Student: The target is a DUF721 domain-containing protein from Thermotogaceae: MKKLSDVLEGLTRHNPFFKQLKLRLVVSDLSGVLGESLARHCRFLAFSNGTVFFACDSDLWLTEARFMSRKIAEKINEKLGEKMVNDVVFRRDRNGDRL

The starting nanobody, numbered sequentially along its chain, is: QVQLQESGGGLVQTGGSLRLSCKASGRTSGIKIMAWSRQAPGKQREFVASIYWRSGSPYYSGSVKGRFTVSRDNAKETVYLQMNDLKPEDSAVYYCAALSSRGRSPYDNLKLYWGRGTQVTVSS

In silico complex, binder last:
């Protein structure tokens, strides 16, 4: 049971795969990241080069979300316990892209 | 405290299909995400797919989207990777991973566990 991989697990916090999964875990709690209203109308798209992308289902919600972009980035970093997110970008959802 | 055992690898012809399984055991109640990665000789380990354990929502790398399907059976504590339309480029050791939380905060005490891997070889 005690493999080298088990010992190295304590060092995995700097592993890119670990960080990617951790970020996805944080953003999966959309209400915790976006607030209840936005969470019903926006979804996670991607994380790339320090930027988290979300899509919103209407122009009204897109405008609201963009106003909150800085606060949302700060919330994500707070939950991560480190600064991984430099920007949060919201785009209009192309209806039907659900996964 | 989480052990992962992959199975289902093997040799298959181009265009064929395989279904991988990964059984989680030990202290599995904290698992938040199960994932698949792969590594071909001389290449870096590459993300393949993941699934949020509670919701079942999947996520795929661009190279496998549309061909692979990740799913889970929470009762069996098992994640699956259905691989269709396999190509020689898909040949690799496939590794199961689990991201687990052990603390009161879901983001504290996160640990990443790996399985031993299962070989997939796609011949032309």

Where do they meet?

Tutor: Mainly on a helical stretch of the target, where Phe17, Phe18, Leu21 and Leu25 offer hydrophobic surface to the binder's CDR loops and framework. All structures and binding outcomes here are computed, with no assay behind them.

Student: Taking this nanobody as the template, what about Tyr107 to Phe with Leu110 to Asp, in CDR3?

Tutor: That is a much poorer predicted binder, with no reliable placement. Tyr107 lay against target Leu25, Val26 and Lys79, and Leu110 against target Phe18, Lys22 and Leu25. Burying a carboxylate there may be costly, but neither change is isolated.

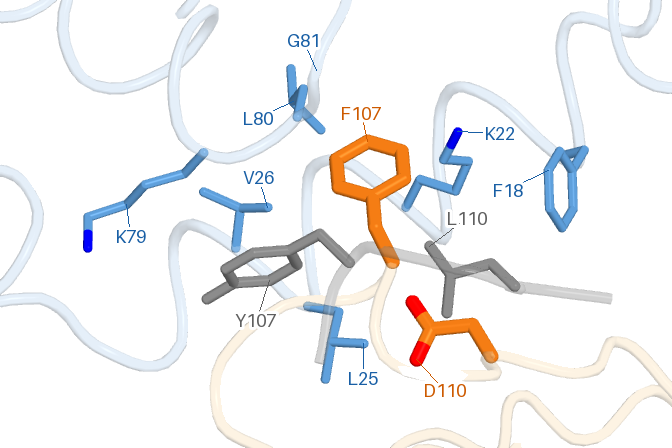
Tyr107 to Phe and Leu110 to Asp near target Phe18, Lys22 and Leu25, with old side chains gray, new ones orange and target residues blue. Only one of the repeated predictions is pictured each time, with dashes for its possible hydrogen bonds; the text follows the consensus of the predictions, so the two can differ.

Student: And Pro58 to Gly, in CDR2, with Tyr107 to Ile?

Tutor: The pair is computed to be roughly neutral, so the template stays. Position 58 makes no lasting contact either way. Ile107 keeps target Leu25 and trades Val26 and Lys79 for Leu80, suggesting another hydrophobic side chain can serve.

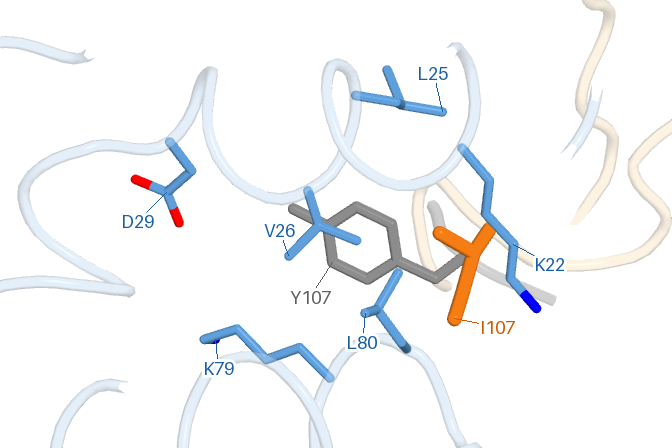
Tyr107 to Ile near target Leu25, Val26 and Leu80.

Student: Tyr107 to Asn with Leu112 to Val, also in CDR3?

Tutor: This is computed to be unfavorable, and its placement is uncertain. Leu112 covered target Phe17 and Phe18. Both replacements are smaller and may leave hydrophobic surface uncovered.

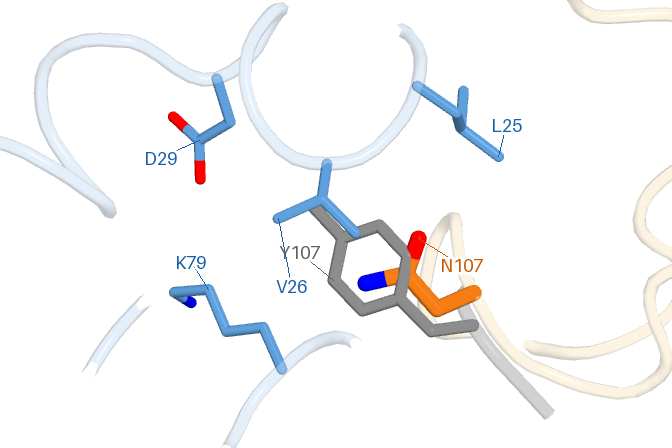
Tyr107 to Asn near target Leu25, Val26 and Lys79.

Student: What about Leu110 to Ala with Leu112 to Ile?

Tutor: It is a far poorer predicted binder, again without a dependable structure. Both leucines touched target Phe18; shortening one and moving the other's branch point could spoil that fit.

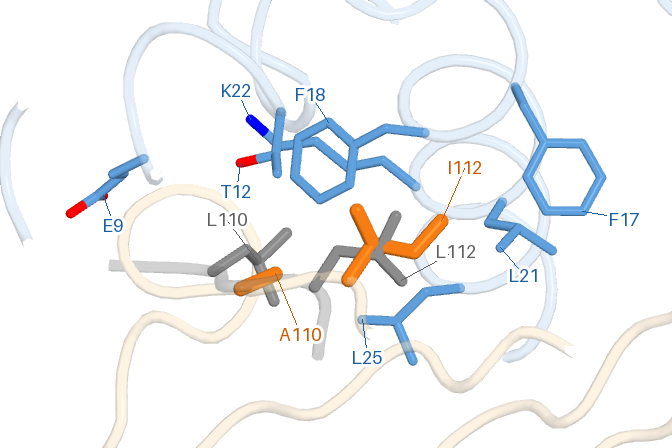
Leu110 to Ala and Leu112 to Ile near target Phe17, Phe18 and Leu25.

Student: Tyr52 to Gly, in CDR2, with Leu112 to Arg?

Tutor: This variant is a better predicted binder and becomes the template. Gly52 gives up tyrosine's contacts with target Arg24 and Ser28, including a hydrogen bond to the Arg24 backbone. Arg112 leaves target Phe17 but stays against Phe18. Binder Tyr59 gains target Phe44 and Ala46, and binder Ala97 gains Phe18. The gain cannot be assigned to either change alone.

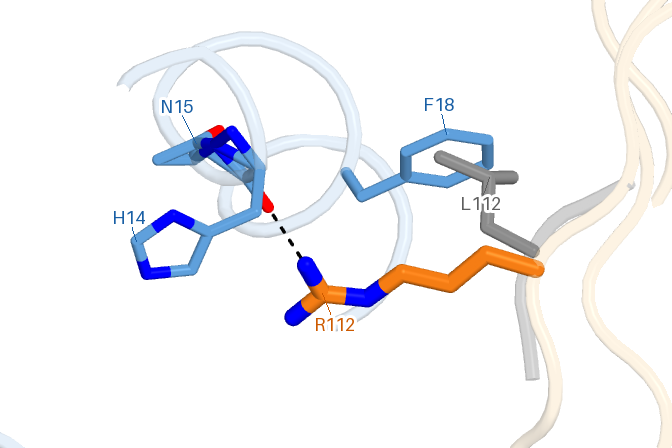
Leu112 to Arg near target His14, Asn15 and Phe18, with the old binder laid onto the new pose.

Student: Next, Lys32 to Arg, in CDR1, with Gly52 to Asn?

Tutor: The combination is computed to be favorable, and both changes carry forward. Arg32 rests on target Leu25 as lysine did. Asn52 adds a hydrogen bond to target Ser28, and binder Trp114 one to target His14. Those bonds plausibly help, though the changes are not separated.

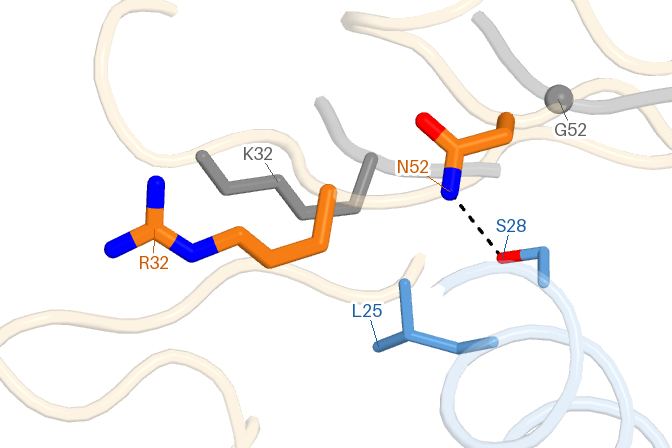
Lys32 to Arg and Gly52 to Asn near target Leu25 and Ser28.

Student: Tyr59 to Glu, in CDR2, with Arg112 to Trp?

Tutor: That is computed to be strongly unfavorable. Glu59 forms a salt bridge with target Arg24, but Trp112 lacks the hydrogen bond that Arg112 makes to target Asn15 in this template. The binder shifts, and its Asn52 loses the bond to target Ser28. A new salt bridge need not offset losses elsewhere.

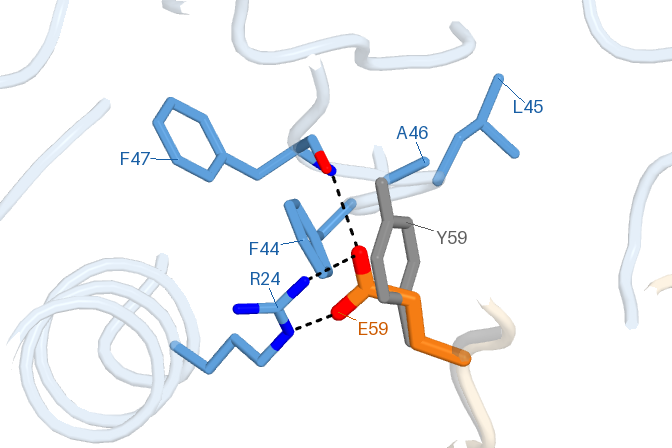
Tyr59 to Glu near target Arg24, Phe44 and Phe47, with the old binder laid onto the new pose.

Student: Ala98 to Val with Leu110 to Tyr, both in CDR3?

Tutor: They give a much poorer predicted binder with no trustworthy placement. Ala98 only grazed target Phe18, and Leu110 lay against target Lys22. Added bulk may disturb the loop, but that is conjecture.

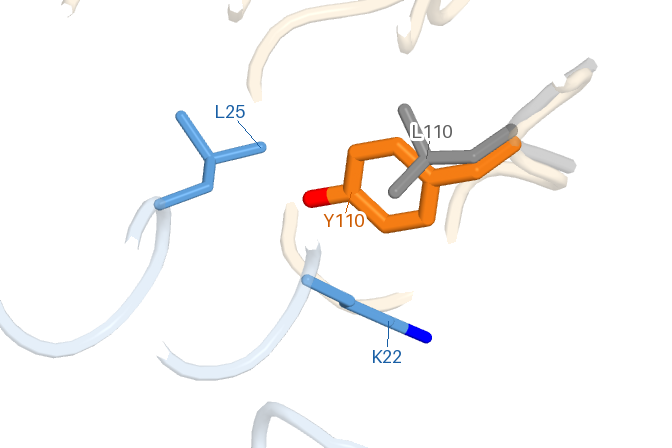
Leu110 to Tyr near target Lys22 and Leu25, with the variant laid onto the earlier design's pose.

Student: Tyr107 to Phe with neighboring Asp108 to Pro?

Tutor: This is computed to be very unfavorable. Phe107 keeps the ring's packing but loses the template's hydrogen bond to target Asp29 and its backbone bond to target Lys22. Asp108 had no lasting contact, and Pro108 merely brushes the target. Proline may also constrain the loop awkwardly.

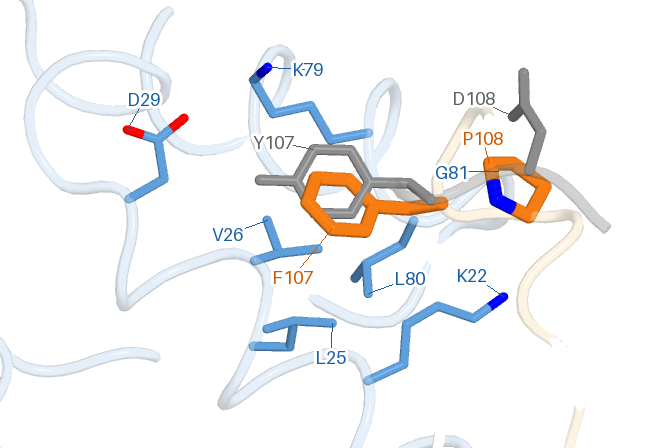
Tyr107 to Phe and Asp108 to Pro near target Lys22, Leu25 and Asp29.

Student: What does Arg112 to Phe do alone?

Tutor: It makes a far poorer predicted binder. The ring touches target Phe17, Phe18 and Leu21 but cannot hydrogen-bond to Asn15, and binder Trp114 loses its bond to target His14. Extra hydrophobic contact apparently does not replace these polar ones.

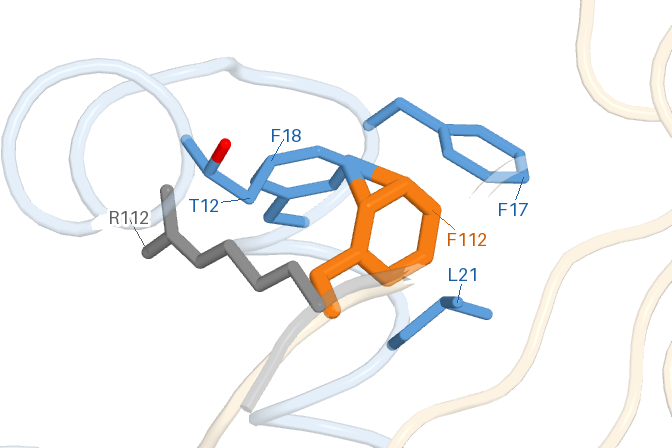
Arg112 to Phe near target Phe17, Phe18 and Leu21, with the old binder laid onto the new pose.

Student: And Arg112 to Val?

Tutor: This too is computed to be strongly unfavorable. Valine keeps target Phe18, loses Asn15, and the binder shifts. Arginine probably suits this spot because its long chain can lie on a ring while its tip donates a hydrogen bond.

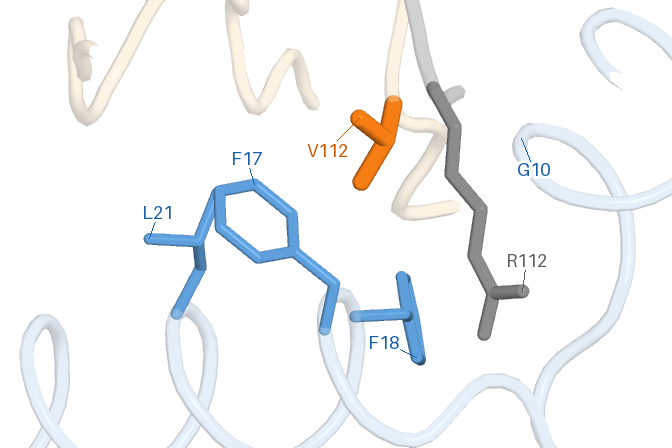
Arg112 to Val near target Phe17, Phe18 and Leu21, with the old binder laid onto the new pose.

Student: Leu110 to Trp with Tyr113 to Val, in CDR3?

Tutor: The result is a much poorer predicted binder. Trp110 adds target Leu25 to Lys22, while binder Tyr107 loses target Leu25, Val26 and Asp29, so tryptophan may displace it. Position 113 only skims target Phe18 either way.

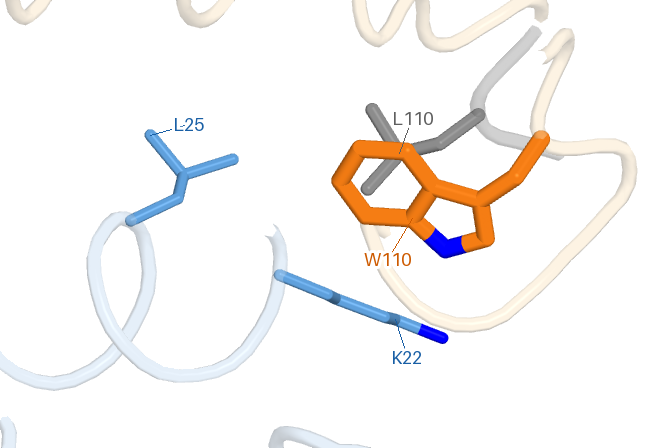
Leu110 to Trp near target Lys22 and Leu25.

Student: Ala98 to Leu by itself?

Tutor: It is computed to be highly unfavorable, though leucine, like alanine, hardly reaches target Phe18. The effect looks indirect: binder Trp114 loses its bond to target His14, and binder Arg112 bonds to the backbone of target Arg13, bringing like charges close.

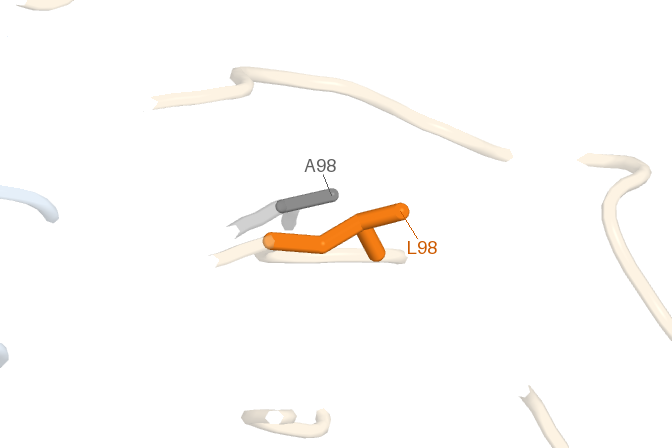
Ala98 to Leu, with no target residue close enough to be drawn.

Student: What about Tyr59 to Met?

Tutor: This is a better predicted binder and becomes the template. Methionine keeps target Arg24 and Phe44 and adds Val27 and Ser28, perhaps because a flexible chain fits there better than a ring. The gain comes despite binder Tyr107 and Trp114 losing their bonds to target Asp29 and His14.

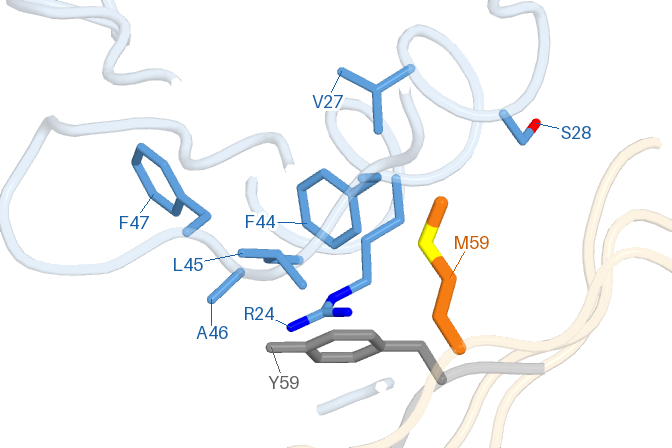
Tyr59 to Met near target Arg24, Val27, Ser28 and Phe44.

Student: Pro58 to Asn with Tyr107 to Phe?

Tutor: The pair is computed to be unfavorable. Phe107 keeps tyrosine's contacts, including the backbone bond to target Lys22, and position 58 still has no lasting partner. The contacts do not explain the drop.

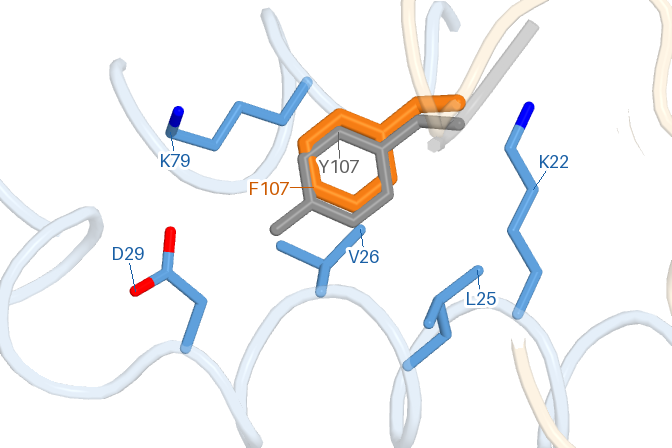
Tyr107 to Phe near target Lys22, Leu25, Val26 and Lys79.

Student: Asn52 to Tyr with Tyr107 to His?

Tutor: That is a far poorer predicted binder. Tyr52 bonds to the backbone of target Arg24 instead of to Ser28, and may crowd binder Met59, which loses target Val27 and Ser28. The smaller, more polar His107 retains only target Val26. Either change could be responsible.

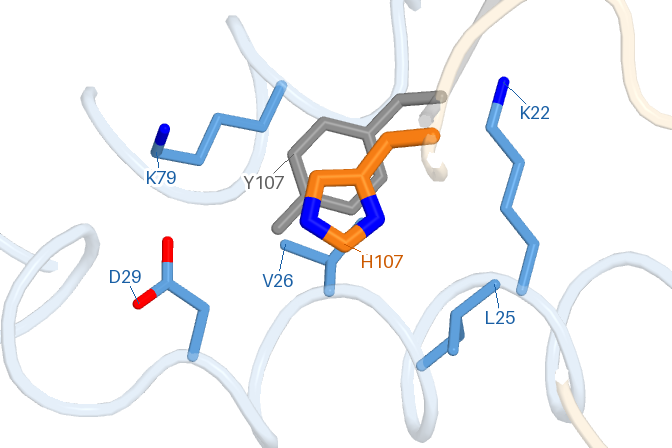
Tyr107 to His near target Lys22, Leu25 and Val26.

Student: Which design is best overall?

Tutor: The template carrying Lys32 to Arg, Tyr52 to Asn, Tyr59 to Met and Leu112 to Arg. It is a far better predicted binder than the start, with a confidently modelled interface: QVQLQESGGGLVQTGGSLRLSCKASGRTSGIRIMAWSRQAPGKQREFVASINWRSGSPMYSGSVKGRFTVSRDNAKETVYLQMNDLKPEDSAVYYCAALSSRGRSPYDNLKRYWGRGTQVTVSS

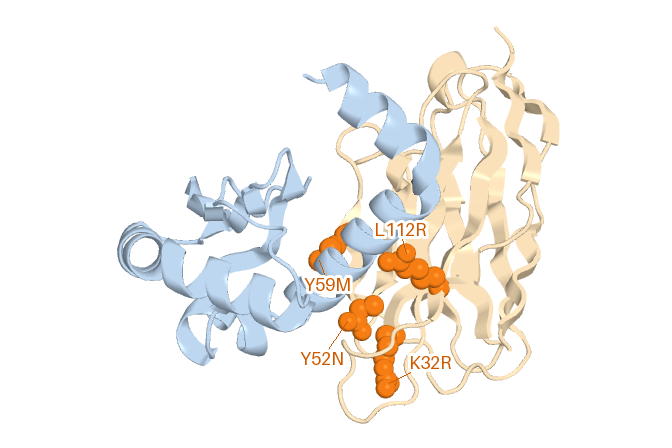
The final complex, target pale blue and binder pale orange, with side chains that differ from the start as orange spheres.

Student: So what does this target want from a binder?

Tutor: The predictions favor hydrophobic cover for target Phe17, Phe18, Leu21 and Leu25, supplied by binder Ile33, Phe47, Leu99, Tyr107 and Trp114. Around that core, they favor a flexible methionine at binder position 59 and a long hydrogen-bond donor, arginine, at 112, both supported by single changes. Evidence from paired changes points more tentatively to a small polar residue at 52 for target Ser28, leucine at 110, and tyrosine at 107, where isoleucine may be tolerated. They disfavor extra bulk at 98, purely hydrophobic replacements for Arg112 and, less certainly, large rings at 52 or 110.